Q: The target is an SMI1/KNR4 family protein from Pseudomonas: MQLPDAYVQMLNSADGFSLQNGVILYSSSELVERNKTLEVDKYASAYLAIGDDSGGRSIMLPLAGKGVYLVDQGSMDSDEFKRIGMSLTDWITDGCVI

The starting design is a 93-residue minibinder: SLYEVVESLIEQAEELIEEAEELVEESGDEEIARVLRKLKRNLRMLELAKDALEEAEENGADERERRRARQDVETFAVQVQRLIVELEEAMSN

Predicted complex (target, then binder):
Amino acid sequence: MQLPDAYVQMLNSADGFSLQNGVILYSSSELVERNKTLEVDKYASAYLAIGDDSGGRSIMLPLAGKGVYLVDQGSMDSDEFKRIGMSLTDWITDGCVI
Amino acid sequence: SLYEVVESLIEQAEELIEEAEELVEESGDEEIARVLRKLKRNLRMLELAKDALEEAEENGADERERRRARQDVETFAVQVQRLIVELEEAMSN
């Protein structure tokens, strides 16, 4: 699986971090386990779960294209994704707002 | 305890699911069917999270791993609680 360039750059700059608003971005060592546990390849195979809000919602990054999305972890249905950023870079620059 | 709360929640969800499945079969109500599918998925995730927490505690996993497993259980328990309420509301309307 080829990861988006912006995401690889983020991991190289900071491999996992958390914010005071509850946002957690997974480290590269956690990424595979988190996506396996959440069954992302079964329910939302065009996306990667890159973090969560500490409240049961996953932060989803498309493997191709733009956007950052939020979804209830139990739903994991792209019809229910809510866009929270125009791109990963913009979303991080804006302070990882959810 | 967390295990007692989770086991009670699983039993509650299983009873509601059985009732909702009968109602969907009788009525074909799409709203009930949609919420029912979400509850069933979250219940499965909660059961898997509970098993993972039991494994982590039994095997003496480190503190980070145990904290993550506990967080997963809490996350899915909250989701199941919310969906039980939502399903009950859908079944009442």

Where do they meet?

A: Binder helices 2 and 3 cover a target surface that includes helical Glu30, Arg34, Leu38 and Tyr43, strand residue Asp72, and loop residues Glu39, Gly56, Gln73 and Gly74. All structures and outcomes here are computed predictions, with no binding measurements behind them. Each step edits the best binder so far, the parent sequence.

Q: The first step makes Asn42→Asp, Arg44→Met and Phe76→Leu. Asn42 rests on target Gly74, Arg44 bonds with target Glu39 and Tyr43, and Phe76 lies against target Gln73. What happens?

A: The variant scores below the parent sequence, with no reliable placement on the target. Losing Arg44's polar bonds may contribute.

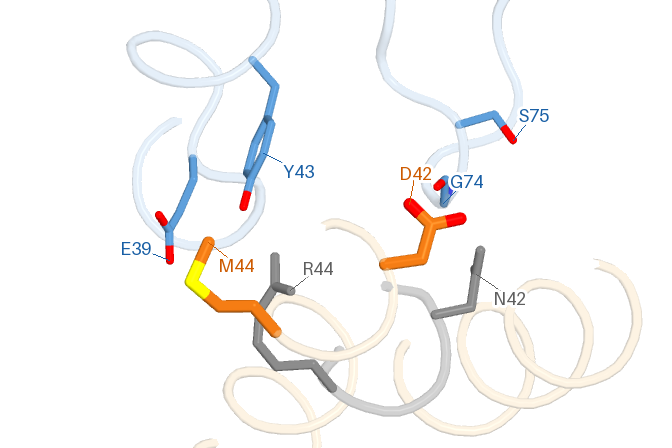
Binder edits Arg44→Met and Asn42→Asp, with old side chains gray, new ones orange, and target residues, including Glu39, Tyr43 and Gly74, blue. In every panel, a dashed line is a polar contact in that particular model; only those that persist from model to model count as bonds in the text.

Q: What about Arg68→Glu and Arg82→Ser on helix 3? These arginines form salt bridges with target Glu30 and Asp72, respectively.

A: The pair is predicted to be damaging, and the docking becomes uncertain. Both bridging charges go, and Glu68 could repel target Glu30.

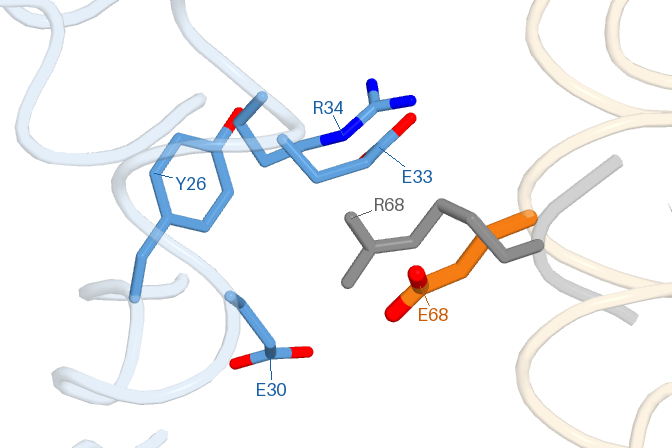
Arg68→Glu beside target Glu30, Glu33 and Arg34.

Q: And Arg68→Lys, Thr75→Ile and Gln79→Leu? Arg68 also leans on target Arg34, while Thr75 touches target Gly56 and Gln79 hydrogen-bonds to that glycine's backbone.

A: The calculation disfavors them and leaves the new contacts unresolved. Lysine keeps the charge, but leucine's side chain cannot hydrogen-bond, which may matter.

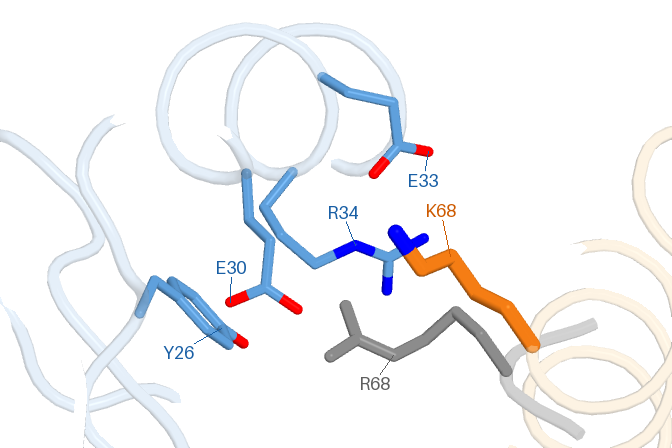
Arg68→Lys near target Glu30 and Arg34.

Q: Suppose Arg68→Lys comes with Gln71→Phe and Arg82→Ile? Gln71 only grazes target Ser54, while both arginines make salt bridges.

A: That is predicted to destabilize the complex. No dependable arrangement emerges, perhaps partly because isoleucine cannot pair with target Asp72.

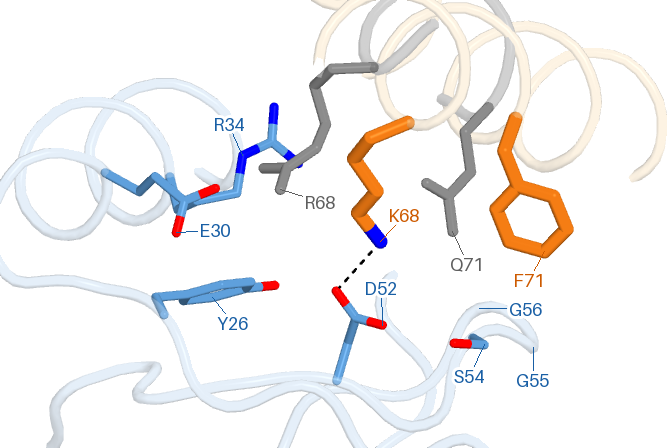
Arg68→Lys and Gln71→Phe with target Glu30, Arg34, Asp52 and Ser54.

Q: On helix 2, Arg41 bridges to target Glu39, lies against Tyr43, and bonds to the target backbone at Leu38, Gln73 and Gly74, the glycine Asn42 touches. How do Arg41→Glu and Asn42→Asp fare?

A: They score below the parent sequence, without a trustworthy pose. Two new acids plausibly suit the nearby carboxylate and backbone oxygens poorly.

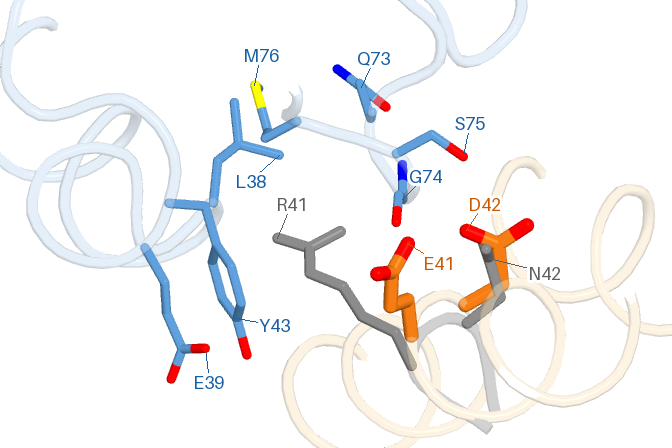
Arg41→Glu and Asn42→Asp facing target Glu39, Tyr43 and Gly74.

Q: What of Arg68→Glu with Gln79→Asn, at the contacts with target Glu30 and Gly56?

A: This step is disfavored by the calculation, and the binder's position is unclear. Charge repulsion and asparagine's shorter reach are both possible causes.

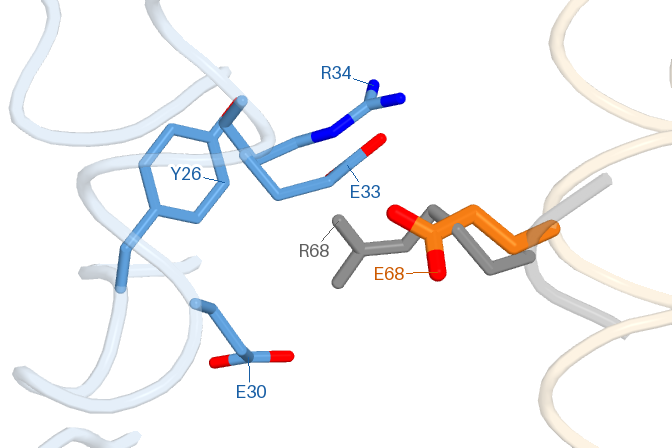
Arg68→Glu among target Tyr26, Glu30 and Arg34.

Q: Take Arg41→Thr, Arg68→Ile and Asp72→His. The original binder residues pair with target Glu39, Glu30 and Arg34, in that order.

A: Together they are predicted to be damaging, and no clear docking results. Removing several charge pairs at once may be too costly.

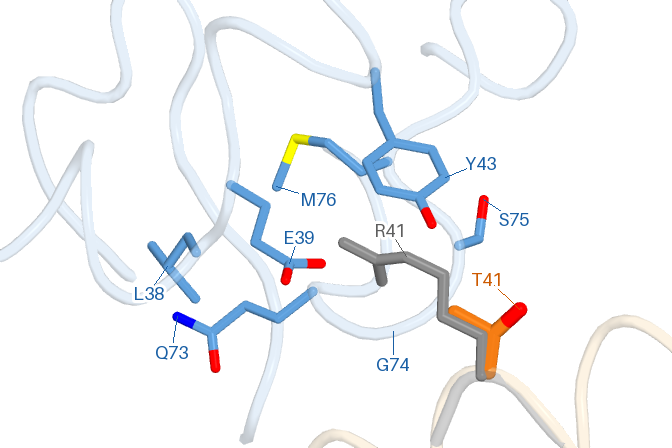
Arg41→Thr, overlaid on the parent sequence's pose, near target Glu39 and Tyr43.

Q: How about Thr75→Asn and Phe76→Leu, where the binder rests on target Gly56 and Gln73?

A: The variant scores below the parent sequence. Its contacts are uncertain, though leucine probably offers less packing surface than the ring.

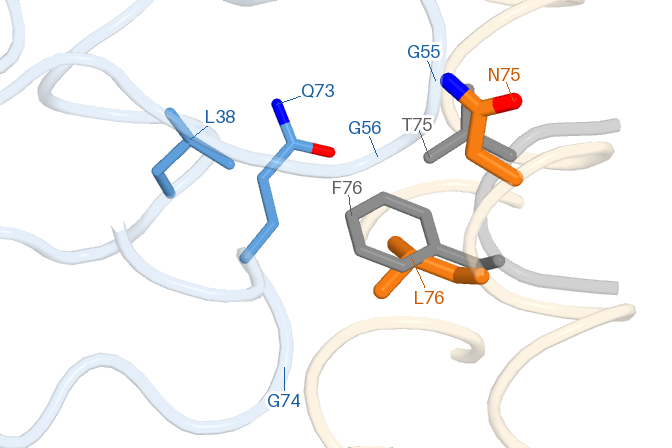
Thr75→Asn and Phe76→Leu beside target Leu38, Gly56 and Gln73.

Q: And Arg41→Trp, Phe76→Leu and Arg82→Tyr, where the old partners include target Glu39, Gln73 and Asp72, respectively?

A: They are predicted to destabilize the complex, leaving no credible pose. Tryptophan's bulk, the missing phenyl ring or the lost charges could each contribute.

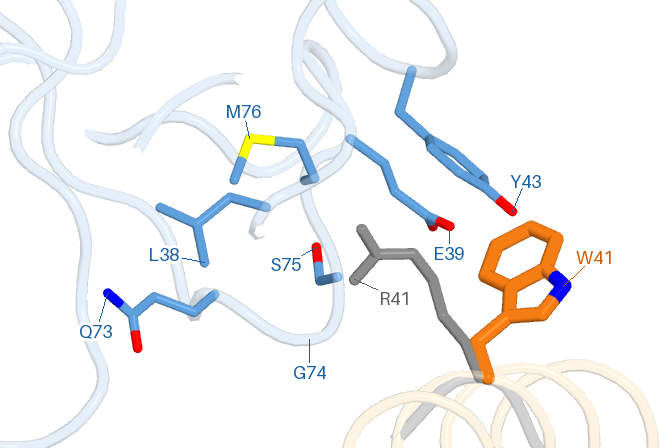
Arg41→Trp, superimposed on the parent sequence's pose, with target Tyr43, Gly74 and Met76.

Q: What follows from Asn42→Asp with Met45→Phe? Asn42 touches target Gly74, and Met45 just brushes target Thr37, Leu38 and Glu39.

A: The pair is predicted to be tolerated, scoring about level, so the parent sequence stays. Phe45 settles against target Leu38 and Glu39, but Asp42 sits near the like-charged target Asp72. Binder Arg41 gains a bond to target Met76's backbone while losing others, including its salt bridge. Gains and losses may cancel.

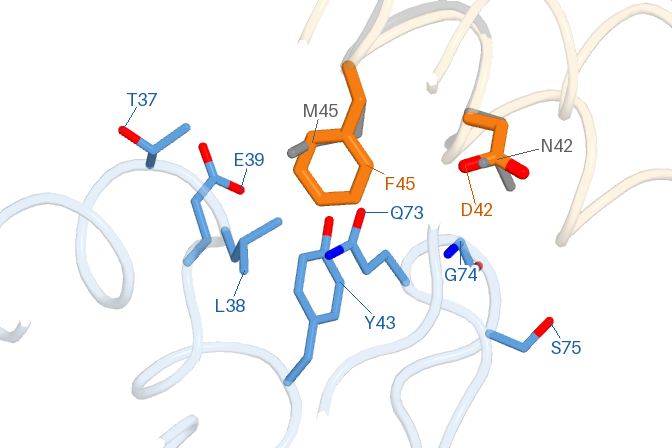
Met45→Phe and Asn42→Asp with target Leu38, Glu39 and Gly74.

Q: Consider Met45→His, Arg68→Lys and Arg82→His, changing that light contact and the bridges to target Glu30 and Asp72.

A: The calculation disfavors the set and cannot place it reliably. Histidine, short and mostly neutral, may replace Arg82 poorly.

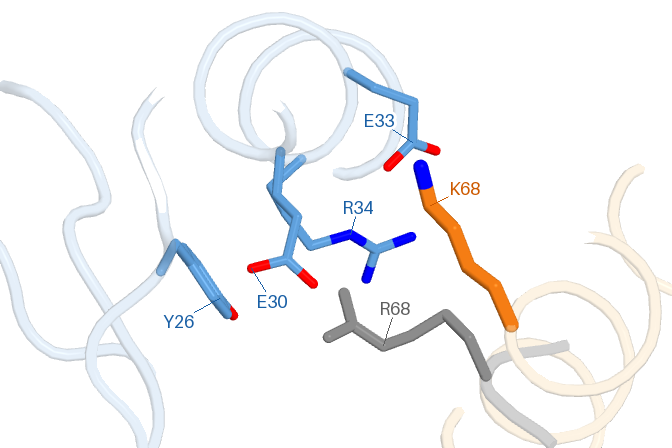
Arg68→Lys alongside target Glu30 and Glu33.

Q: What about Arg44→Asp, Arg68→Lys and Gln79→Ile, at the contacts with target Glu39, Glu30 and Gly56?

A: They are predicted to be damaging, with the geometry left in doubt. Asp44 might repel target Glu39, and Ile79 lacks a hydrogen-bonding side chain.

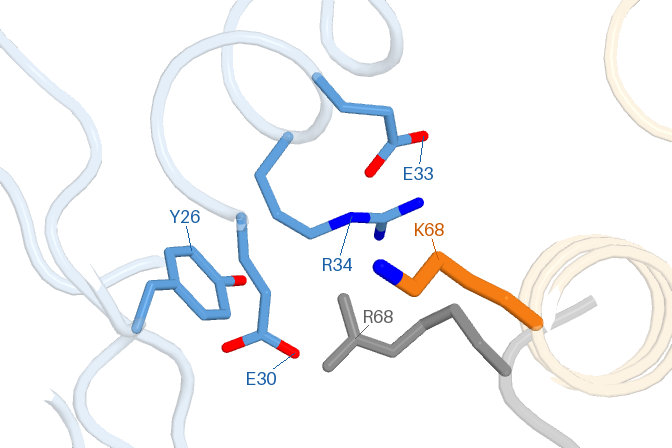
Arg68→Lys with target Tyr26, Glu30 and Arg34.

Q: And Lys40→Gln with Leu48→Lys? Neither helix 2 residue has a consistent target contact.

A: This scores above the parent sequence, and both edits carry forward. Lys48 forms a salt bridge with target Glu39, binder Met45 now meets target Leu38, and Gln40 has no steady partner. The added charge pair is the likeliest explanation, though it is not isolated.

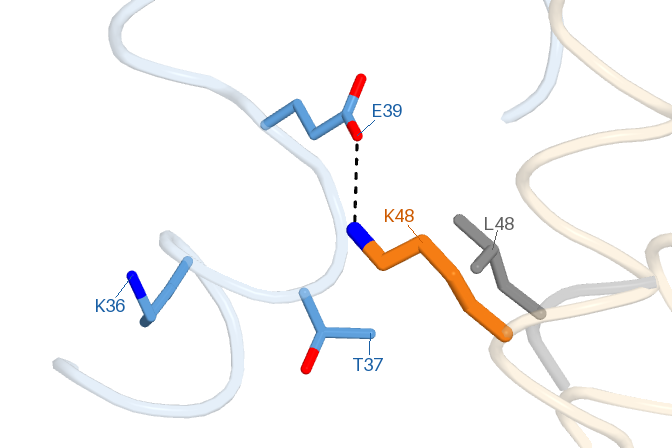
Leu48→Lys near target Lys36, Thr37 and Glu39.

Q: How do Lys38→Arg and Asn42→Arg fare? Binder Lys38 pairs with target Glu80, and Asn42 sits against target Gly74.

A: They are predicted to destabilize the complex and are dropped. The pose is unreliable, but arginine may be too large so near the target's loop.

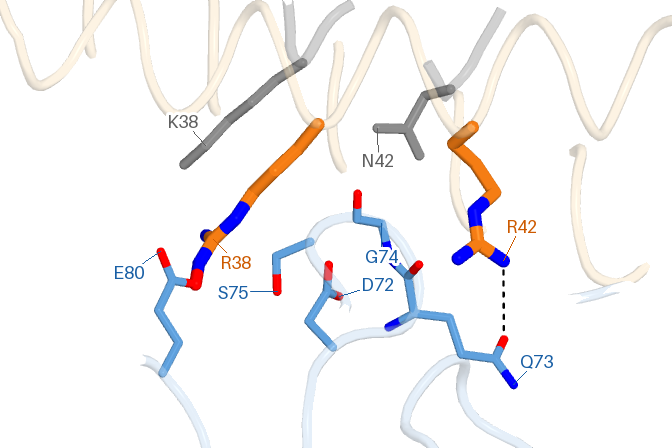
Lys38→Arg and Asn42→Arg beside target Gly74 and Glu80.

Q: Take Glu4→Gly, Arg41→Tyr and Gln71→Arg. Here Arg41 touches target Tyr43 and bonds to the target backbone at Leu38, Gln73 and Gly74; the other two lack steady contacts.

A: The calculation favors the trio, which joins the parent sequence. Tyr41 keeps the bond to target Leu38 and lies against target Tyr43 and Met76. Arg71 bridges to target Asp52, Lys48 gains a backbone bond to target Thr37, and Gly4, on helix 1, has no partner. Aromatic packing and the new bridge may both help.

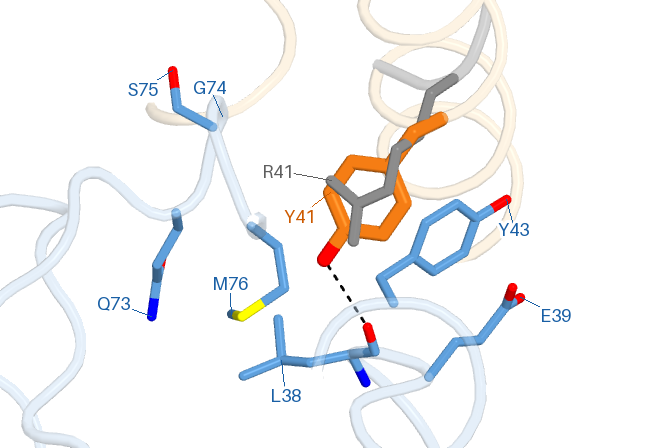
Arg41→Tyr among target Leu38, Tyr43 and Met76.

Q: What of Asp72→Asn and Phe76→Tyr? Binder Asp72 pairs with target Arg34, and Phe76 now covers target Leu38 and Gln73.

A: The variant scores far below the parent sequence and has no dependable pose. Neutralizing the acid and pushing a hydroxyl into a packed spot are both plausible costs.

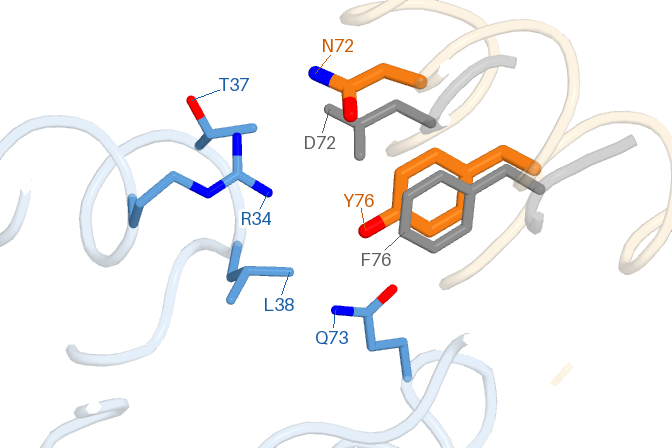
Phe76→Tyr and Asp72→Asn facing target Arg34, Leu38 and Gln73.

Q: And Glu65→Val with Arg68→Gln? Glu65 has no regular partner; Arg68 bridges to target Glu30 and Glu33 while lying against the positive target Arg34.

A: The pair is predicted to be advantageous and is kept. Gln68 still touches target Arg34, while Val65 makes no steady contact. Binder Tyr41 trades its target Leu38 bond and Met76 contact for packing against Gly74. Relief of repulsion between the arginines may outweigh the lost bridges.

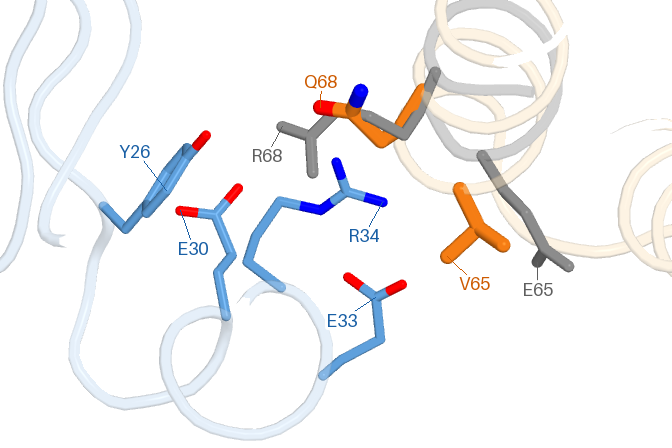
Arg68→Gln and Glu65→Val near target Glu30, Glu33 and Arg34.

Q: How about Arg44→His and Leu83→Ile? Arg44 bonds with target Glu39 and Tyr43 but sits near target Lys42; Leu83 has no lasting contact.

A: They are predicted to stabilize the complex, and both carry forward. His44 hydrogen-bonds to target Glu39, Ile83 remains without a partner, and binder Met45 and Lys48 pick up packing against target Leu38 and Thr37. Histidine may preserve a polar link while easing repulsion from target Lys42.

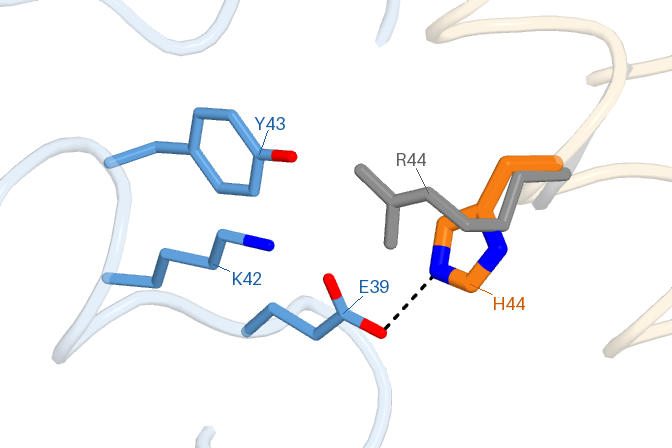
Arg44→His beside target Glu39, Lys42 and Tyr43.

Q: What happens with Glu25→Ala and Met45→Ile? Glu25, on helix 1, has no steady contact, and Met45 rests on target Leu38.

A: The calculation strongly disfavors them. Ile45 touches target Leu38 and Glu39, and Ala25 has no partner. Tyr41's backbone bond moves from target Gln73 to Leu38, and Lys48 loses its packing against target Thr37. These modest shifts do not explain so large a drop.

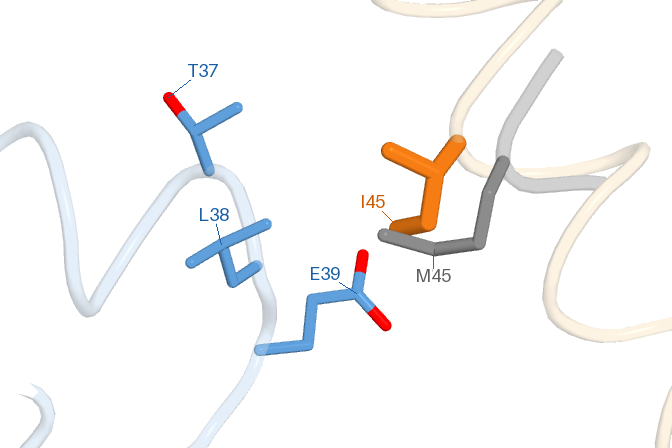
Met45→Ile with target Thr37, Leu38 and Glu39.

Q: Which design is best overall?

A: The one carrying Glu4→Gly, Lys40→Gln, Arg41→Tyr, Arg44→His, Leu48→Lys, Glu65→Val, Arg68→Gln, Gln71→Arg and Leu83→Ile. It scores far above the start, with a confidently predicted interface.

Its sequence is: SLYGVVESLIEQAEELIEEAEELVEESGDEEIARVLRKLQYNLHMLEKAKDALEEAEENGADERVRRQARRDVETFAVQVQRIIVELEEAMSN

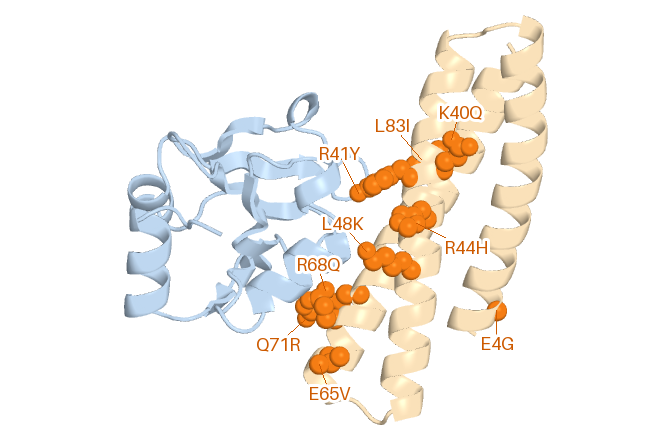
The whole final complex, with the target pale blue, the binder pale orange, and side chains that differ from the start as orange spheres.

Q: What does this target want from a binder?

A: On helix 2, the predictions favor tyrosine at 41 against target Tyr43 and the Gln73–Gly74 loop, a compact polar residue at 42, and methionine at 45 on target Leu38. Target Glu39 is met by a hydrogen-bonding histidine at 44 and a positive lysine at 48.

On helix 3, they favor neutral glutamine at 68 and an acid at 72 around target Arg34, phenylalanine at 76 over target Leu38 and Gln73, and glutamine at 79 bonding to target Asp72. Binder Arg64 supplies the bridge to target Glu30, while the earlier bridges from Arg71 and Arg82 are not among the final contacts.

The predictions disfavor combinations that put acids at binder positions 41, 44 or 68, arginine at 42 or isoleucine at 45, or that replace binder Asp72, Thr75, Phe76, Gln79 or Arg82. Because every step combines edits, each single-position preference remains an inference.